Editing an antibody Fv against a bacterial SCP2 domain protein

The starting design is an antibody Fv modelled against a bacterial SCP2 domain-containing protein. Its heavy chain rests mainly on the target's strands and nearby loops, while its light chain reaches across to the helices. All structures and binding effects described here come from computation, and none has been measured.

Target sequence: MAQMNSIPEEISQFLTQHSGHLDTIPQIINLAFSGERKPEAWHVRIPGKQIVRGFNKAAPVTVMLPHKTWKKLLKKDDNAMWRKALADGQIHIHGDKTATAAFAALFDKNGVAAAAS

Starting design: VH: DVQLQESGPSLVKPSQTLSLTCSVTGDSDSYDIRSWIRKFPGNRLEYMGYVLNEEIIAYNPSLKSRISITRDTSKNQYYLDLNSVTTEDTATYYCANKITYYWGQGTLVTVSA VL: DIVLTQSPATLSVTPGNSVSLSCRASQSVIIGFHWYQQKSHESPRLLIKAASTRASGIPSRFSGSGSGTDFTLSINSVETEDFGMYFCQQQLNNDVTFGGGTKLEIK

In silico complex, binder last:
């Protein structure tokens, strides 16, 4: 069976892929996915990883991107591809400067600092 | 292909509200960001703001007290209202999609008594 | 918030010569840095996206480089159709801003 992940499952996958750095981003994040007949909007509460349909007005950041782009980025699980999608304007981050910068910086992380000097 | 067309008055008196419409045709997603930009005499561009929906709107801080950008998805149109205009608001007004990737042809609006 | 300063304001060039246009940001730009061209009586068009990637249909004589706060648009062997205004633009968050523009004109 070619199971299509639901959007909550996709968001959960995203959170797992970045689990070591979730404390560096805002605790409430809106996600808006384009390219659908009906707009798909979700918000996430961190920690706890509560995934809820709809926008949360208290979220300091809203991340907007095509759903197809979101799925491709999740499948590749490669921060360089996230950075390129941001630079190309496929991803737009709405919010104040501090919150948007904090979210974008997630894709500069290589995971928990594994480097030992 | 996405095509954008500005429409509205070419002459507005000082203190009135400048109201423009952008009509969008072609392939357009429901979560595409719709923008207004203007170009002053002397070739300076000013980004005025964008709308996605009623909850996600951004305005240039210099215009925030006078500007409203709204959207009617059923007509595939969006609108600019700029209140209390002065002659310094004389400019060519552009609508744009995907923030600034696709531009309309522009409409000159002169603010004069 | 982010100020983009373009230099020079006007650049006079004989066709066939090469030029570089500068855009300096007041803060580091890591998201959405673009160049636009506007010829007389035309709408602006996207020239370079993501600082260095040419938009569809843009001739190879145009190239972009830079990162952080310093960005450069280069035109190798300027052609007569290249004269006009050039704008840099950034799109970090709610504040989308343009540079003041560089006018490229015939010497």
């Amino acid at each position: 069976m070619a199971q299509m992940n639901s959007i909550p499952e996709e968001i959960s996958q995203f959170l797992t892929q970045h689990s070591g750095h979730l404390d560096t981003i805002p605790q409430i994040i809106n996600l808006a996915f384009s390219g659908e007949r009906k707009p798909e909007a979700w918000h996430v509460r961190i920690p706890g990883k509560q995934i809820v349909r709809g926008f949360n007005k208290a979220a300091p950041v809203t991340v907007m991107l095509p759903h197809k782009t979101w799925k491709k980025l999740l499948k590749k699980d490669d921060n360089a591809m996230w950075r390129k999608a941001l630079a190309d304007g496929q991803i737009h981050i709405h919010g104040d400067k501090t919150a948007t910068a904090a979210f974008a910086a997630l894709f500069d992380k290589n995971g928990v600092a594994a480097a030992a000097s | 292909d996405v095509q954008l067309q500005e429409s509205g008055p070419s002459l507005v008196k000082p203190s009135q509200t400048l109201s423009l419409t952008c009509s969008v045709t072609g392939d357009s997603d429901s979560y595409d960001i719709r923008s207004w930009i203007r170009k002053f005499p002397g070739n300076r561009l000013e980004y005025m703001g964008y709308v996605l929906n009623e909850e996600i709107i951004a305005y240039n801080p210099s215009l925030k007290s006078r500007i409203s950008i709204t959207r009617d998805t059923s007509k595939n149109q969006y609108y600019l209202d700029l209140n209390s205009v002065t002659t310094e608001d004389t400019a060519t007004y552009y609508c744009a999609n995907k923030i600034t990737y696709y531009w309309g042809q522009g409409t000159l609006v002169t603010v004069s008594a | 918030d982010i100020v983009l300063t373009q230099s020079p304001a006007t650049l006079s060039v004989t066709p066939g010569n090469s030029v570089s246009l500068s855009c300096r940001a007041s803060q580091s730009v890591i998201i959405g840095f673009h160049w636009y061209q506007q010829k007389s009586h035309e709408s602006p068009r996207l020239l370079i996206k993501a600082a260095s990637t040419r938009a569809s249909g843009i001739p190879s004589r145009f190239s972009g480089s830079g990162s952080g706060t310093d960005f450069t648009l280069s035109i190798n062997s300027v052609e007569t159709e290249d004269f006009g205004m050039y704008f840099c633009q950034q799109q970090l968050n709610n504040d989308v801003t343009f540079g003041g523009g560089t006018k490229l004109e015939i010497k």

Binder residues carry H: for the heavy chain or L: for the light chain, and target residues have no prefix. Numbering is sequential along each chain, rather than following an antibody scheme.

On the strands, H:Tyr50 hydrogen bonds to His92 and His94, and L:Asn94 also bonds to His94. H:Ile33, H:Leu52 and H:Ile56 gather around Met64. On the helical side, L:Ile31 touches Leu86 and Ala104, and L:Ala50 lies against Ala87 and Asp88. Each variant is made from, and compared with, the best design so far, called the template.

The first variant changes H:Lys98 to Arg in CDR-H3, where the lysine has no lasting contact with the target. The edit is predicted to be deleterious. The arginine settles against His92 and H:Tyr31 picks up Met64, but H:Ile99 loses its own contact with His92. The bulkier charged group may be displacing a more useful nonpolar neighbor.

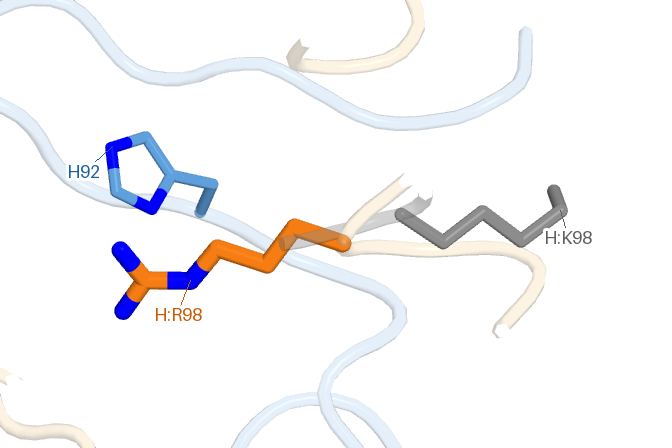
H:Lys98 to Arg beside His92, with the old side chain in gray, the new one in orange and the target in blue. Throughout, dashed lines are the polar contacts of just the one model drawn; only those that persist from model to model count as bonds in the text.

Next comes H:Ala58 to Pro in CDR-H2, where the alanine only grazes His94. This is predicted to diminish binding. The variant has no reliable placement on the target, so contacts cannot explain the result. Proline restricts the backbone and removes its amide hydrogen, which could disturb the segment carrying H:Ile56.

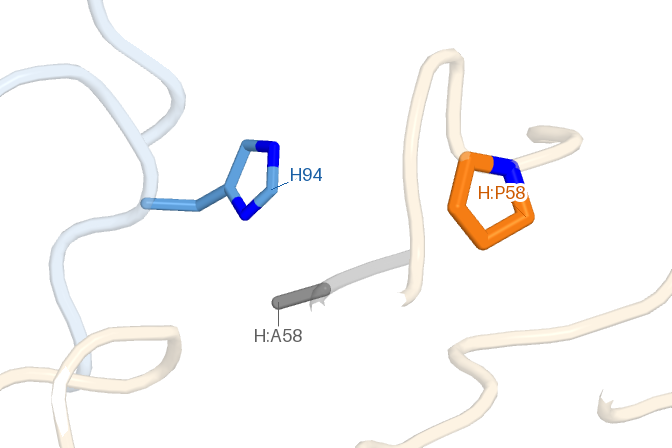
H:Ala58 to Pro near His94, with the variant laid onto the template's pose.

One variant pairs H:Tyr31 to Ser in CDR-H1 with H:Asn53 to Leu in CDR-H2. The tyrosine lies against Ser34 and Pro39, and the asparagine just brushes Phe55. Together the edits are predicted to be neutral, and the template stays. The serine keeps both of the tyrosine's partners and the leucine joins it at Pro39, while H:Ile33 and H:Ile56 lose Met64 and H:Ile99 loses His92. Gains and losses may cancel, though the two edits cannot be judged separately.

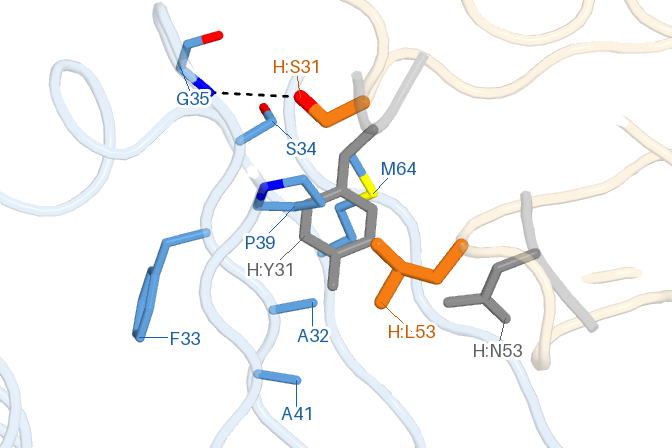
H:Tyr31 to Ser and H:Asn53 to Leu, with Ser34, Pro39 and Met64 among the target residues shown.

H:Leu52 to Pro replaces a CDR-H2 side chain that rests on Met64. It is predicted to destabilize the complex severely, and no dependable pose emerges. Proline probably offers the flexible, nonpolar methionine less surface to lean on, and it may also distort the loop.

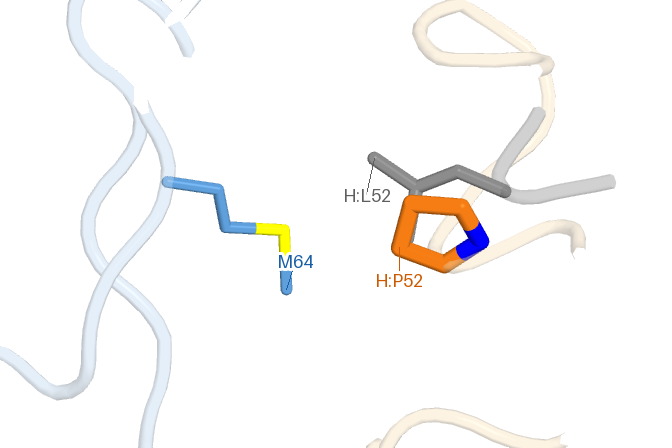
H:Leu52 to Pro beside Met64.

In CDR-L3, L:Asn94 to Asp alters a residue that sits against His94 and Gly95, hydrogen bonding to the histidine and to the glycine's backbone. The edit is predicted to be very harmful, leaving the binder's position uncertain. Aspartate has nearly the same shape, but its charged side chain cannot donate a hydrogen bond. The site plausibly relies on the asparagine's amide as a donor.

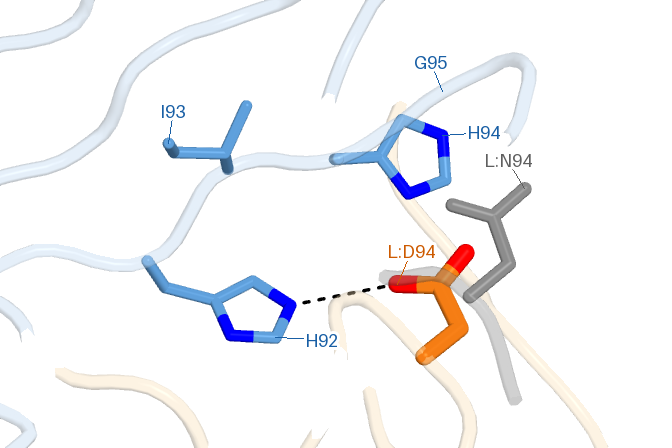
L:Asn94 to Asp alongside His92, Ile93, His94 and Gly95.

H:Tyr50 to Asn changes the CDR-H2 residue that leans on His92 and hydrogen bonds to both His92 and His94. This is predicted to diminish binding sharply, and the modelled complex is too uncertain to read contacts from. Asparagine can form hydrogen bonds too, but it is likely too short to span these histidines, and it has no ring to set against them.

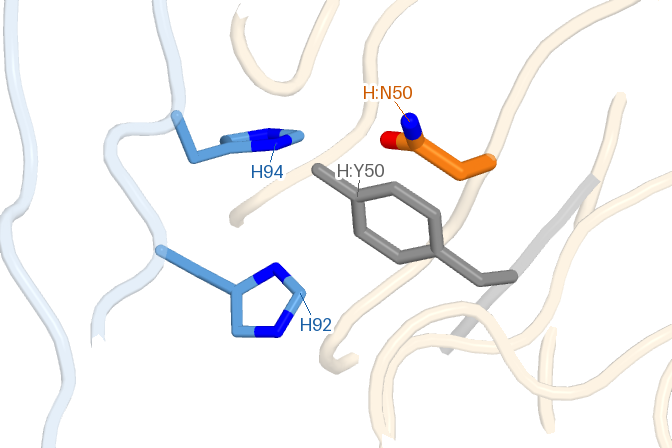
H:Tyr50 to Asn with His92 and His94.

Back in CDR-H1, H:Tyr31 to Thr is tried alone at the contact with Ser34 and Pro39. It is predicted to be strongly deleterious, with no trustworthy pose. Smaller size is an incomplete explanation, since serine is tolerated here alongside H:Leu53. That leucine may compensate for the missing ring, or threonine's branched side chain may fit the loop poorly.

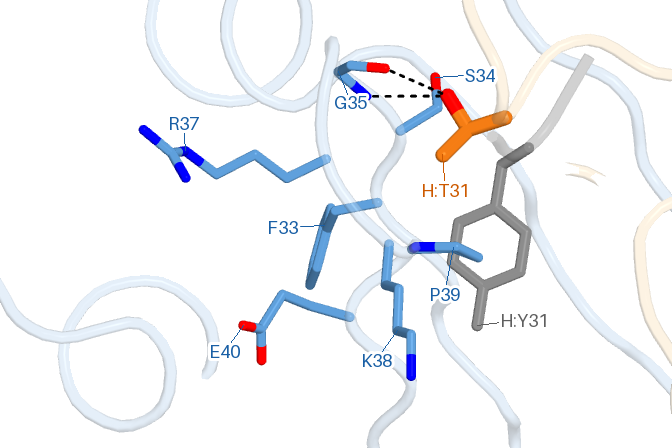
H:Tyr31 to Thr near the target segment containing Ser34, Gly35 and Pro39.

L:Ile31 to Leu, in CDR-L1, reshapes the side chain that touches the helical residues Leu86 and Ala104. The edit is predicted to be beneficial, and this variant becomes the template. The leucine keeps Leu86 but lets go of Ala104, so the contacts alone do not account for the gain. Moving the branch point away from the backbone may let it sit more comfortably on this nonpolar patch.

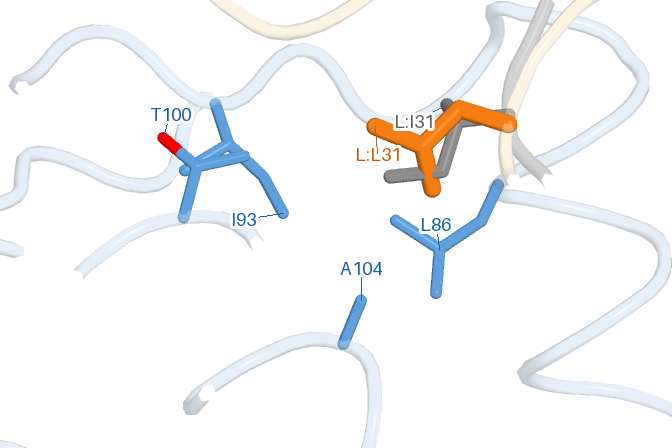
L:Ile31 to Leu among Leu86, Ile93, Thr100 and Ala104.

The next variant combines H:Tyr31 to His with L:Ala50 to Ser in CDR-L2. In the current template, the tyrosine touches Ala32, Ser34, Pro39 and Phe55, and the alanine meets Ala87 and Asp88. The pair is predicted to destabilize the complex greatly. The histidine now contacts Ser34 and Pro66, while the serine rests on Ala87 and hydrogen bonds to the backbone of Ala87 and Asp88. Those bonds may not repay the loss of the tyrosine's packing or the cost of burying a hydroxyl, but either edit could be responsible.

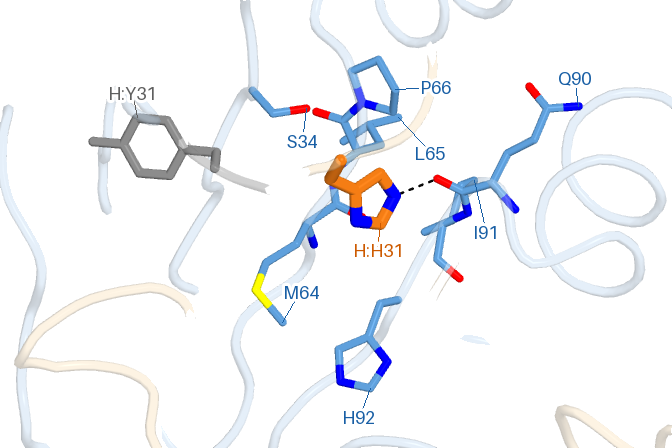
H:Tyr31 to His near Ser34, Met64 and Pro66, with the template laid onto the variant's pose.

L:Leu92 to Asp puts an acid in CDR-L3, where the leucine lies along Lys97. The change is predicted to be neutral and is not carried forward. The aspartate forms a salt bridge with Lys97, and its backbone hydrogen bonds to Thr100. Elsewhere, L:Ile2 gains packing with Lys97, L:Leu31 with Ala104 and L:Asn94 with His94, while H:Tyr50 loses its packing against His94. The charge pair may only just make up for the water it displaces and the leucine contact it replaces.

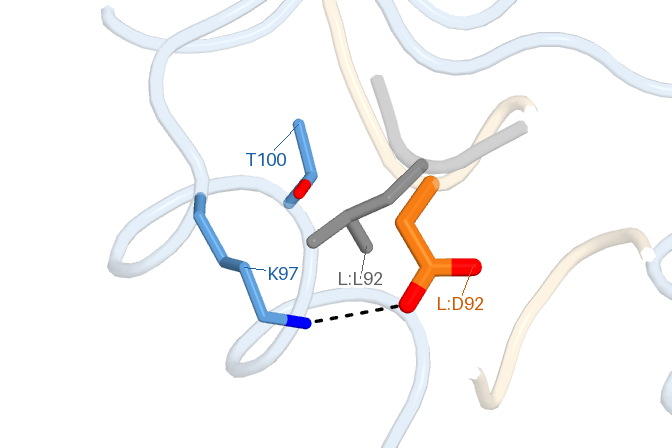
L:Leu92 to Asp with Lys97 and Thr100.

H:Lys98 to Arg now appears on the template carrying L:Leu31, where the lysine still makes no consistent target contact. It is predicted to be very harmful. Arginine again reaches His92, but H:Tyr50 loses its packing against His94, L:Asn94 loses its hydrogen bond to that histidine, and H:Tyr31 leaves Phe55. Both arginine variants suggest that crowding His92 unsettles the contacts already in place.

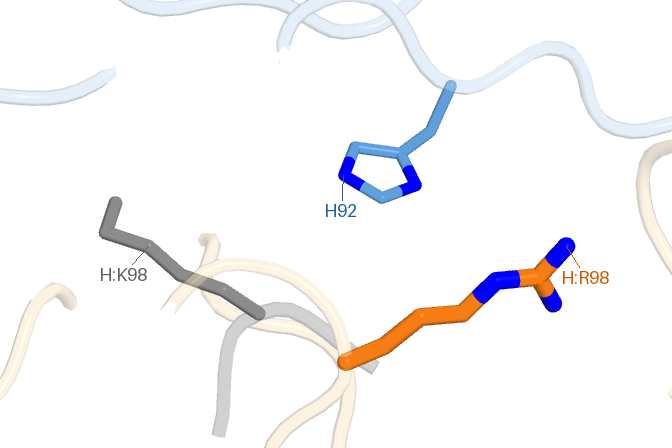
H:Lys98 to Arg next to His92.

Another variant joins H:Asp32 to Asn in CDR-H1 with H:Leu52 to Tyr in CDR-H2. The aspartate has no regular partner on the target, and the leucine sits on Met64. The combination is predicted to boost binding, and both edits enter the template. The tyrosine stays on Met64 and the asparagine remains without a steady partner. L:Leu92 gains Thr100, while H:Tyr31 gives up Ser34 and Phe55. Aromatic rings often pair well with methionine sulfur, and removing a charge could help the neighboring loop, but neither edit can take the credit alone.

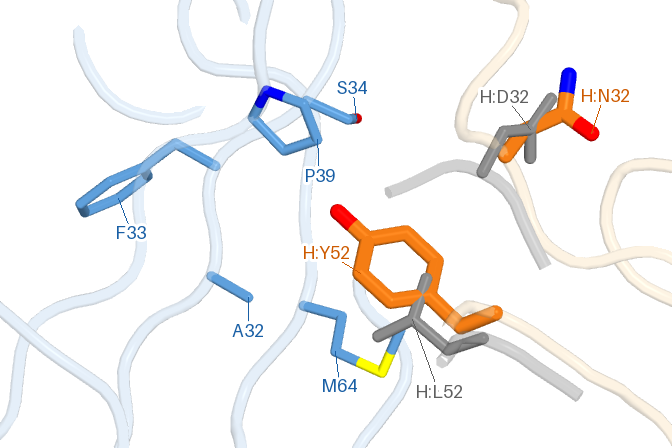
H:Leu52 to Tyr and H:Asp32 to Asn, shown with Ala32, Phe33, Ser34, Pro39 and Met64.

L:Asn94 to Thr revisits the residue that hydrogen bonds to His94 and the Gly95 backbone. The edit is predicted to be deleterious. Threonine makes no persistent contact, and L:Asn93 shifts from Lys97 to His94 and Gly95. L:Asp1 gains a salt bridge with Lys97, while H:Tyr31 loses Pro39. Taken with the aspartate variant, this suggests that the position needs both the reach and the hydrogen bonding pattern of an amide.

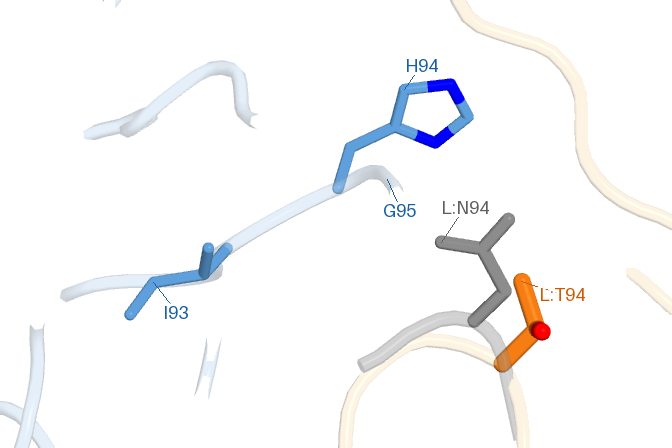
L:Asn94 to Thr beside Ile93, His94 and Gly95.

Also in CDR-L3, L:Gln91 to Val replaces a residue that hydrogen bonds to His92. This is predicted to stabilize the complex, and the variant becomes the template. The valine only skims His92, but the backbone of L:Asn93 now hydrogen bonds to it, and L:His34 loses contact with Asp88. A compact side chain may let the loop present its backbone to the histidine, sparing the cost of holding a flexible glutamine still.

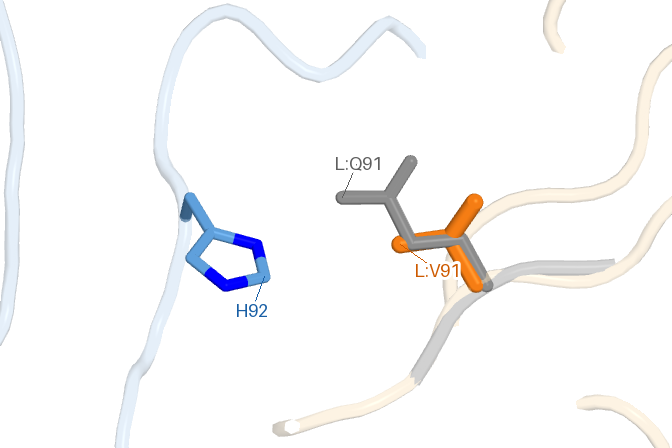
L:Gln91 to Val near His92.

H:Glu55 to Asp shortens a CDR-H2 side chain that rests against Phe55. It is predicted to be harmless but no improvement, so the template keeps glutamate. Aspartate preserves both the charge and the Phe55 contact, which suggests that the exact length matters little here.

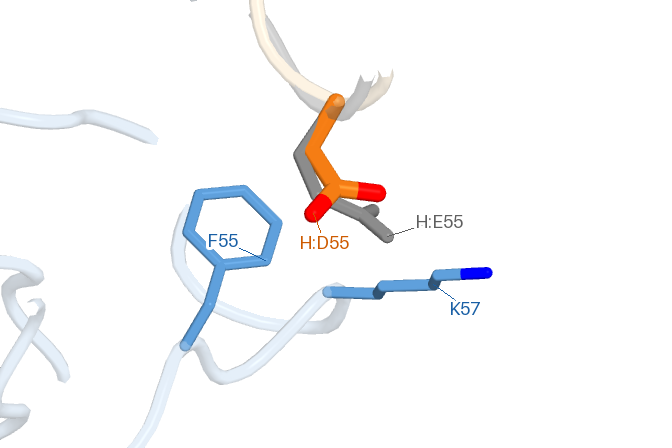
H:Glu55 to Asp with Phe55 and Lys57.

The best design overall carries H:Asp32 to Asn, H:Leu52 to Tyr, L:Ile31 to Leu and L:Gln91 to Val. Together they are predicted to boost binding greatly over the start, and the interface is modelled with confidence.

Final design: VH: DVQLQESGPSLVKPSQTLSLTCSVTGDSDSYNIRSWIRKFPGNRLEYMGYVYNEEIIAYNPSLKSRISITRDTSKNQYYLDLNSVTTEDTATYYCANKITYYWGQGTLVTVSA VL: DIVLTQSPATLSVTPGNSVSLSCRASQSVILGFHWYQQKSHESPRLLIKAASTRASGIPSRFSGSGSGTDFTLSINSVETEDFGMYFCQQVLNNDVTFGGGTKLEIK

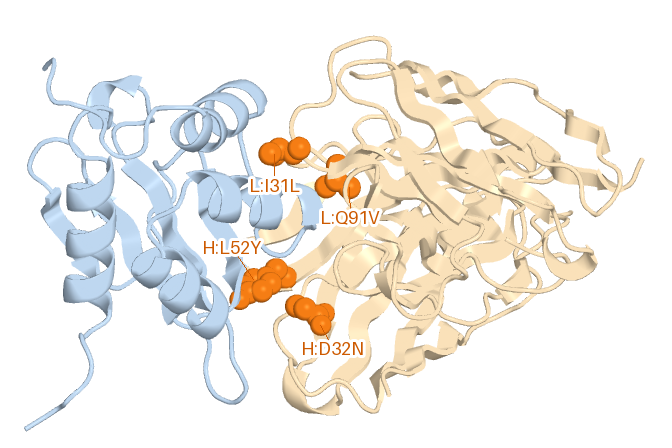
The whole final complex, with the target in pale blue, the binder in pale orange and the side chains that differ from the start as orange spheres.

Against this target, the predictions favor a binder built around His92 and His94. That means a tyrosine at H:50 to bridge both histidines and an asparagine at L:94 to bond with His94 and the Gly95 backbone. A compact valine at L:91 is preferred to glutamine, with the L:Asn93 backbone supplying a bond to His92.

Around this polar center, they favor nonpolar and aromatic packing. H:Ile33, H:Ile56 and H:Tyr52 cover Met64, although the tyrosine is supported only in combination with H:Asn32. H:Ile99 rests on His92, and leucine at L:31 suits Leu86. Tyrosine remains the safest choice at H:31, against Pro39. There is more freedom at H:55, which accepts either acid, and at L:92, where a salt bridge to Lys97 does about as well as leucine.

The predictions argue against proline at H:52 or H:58, arginine at H:98, a short amide at H:50, and aspartate or threonine at L:94. They also disfavor threonine at H:31, and histidine there when paired with serine at L:50. Added contacts alone do not reliably improve predicted binding, and the favored edits adjust shape while keeping the two histidines engaged.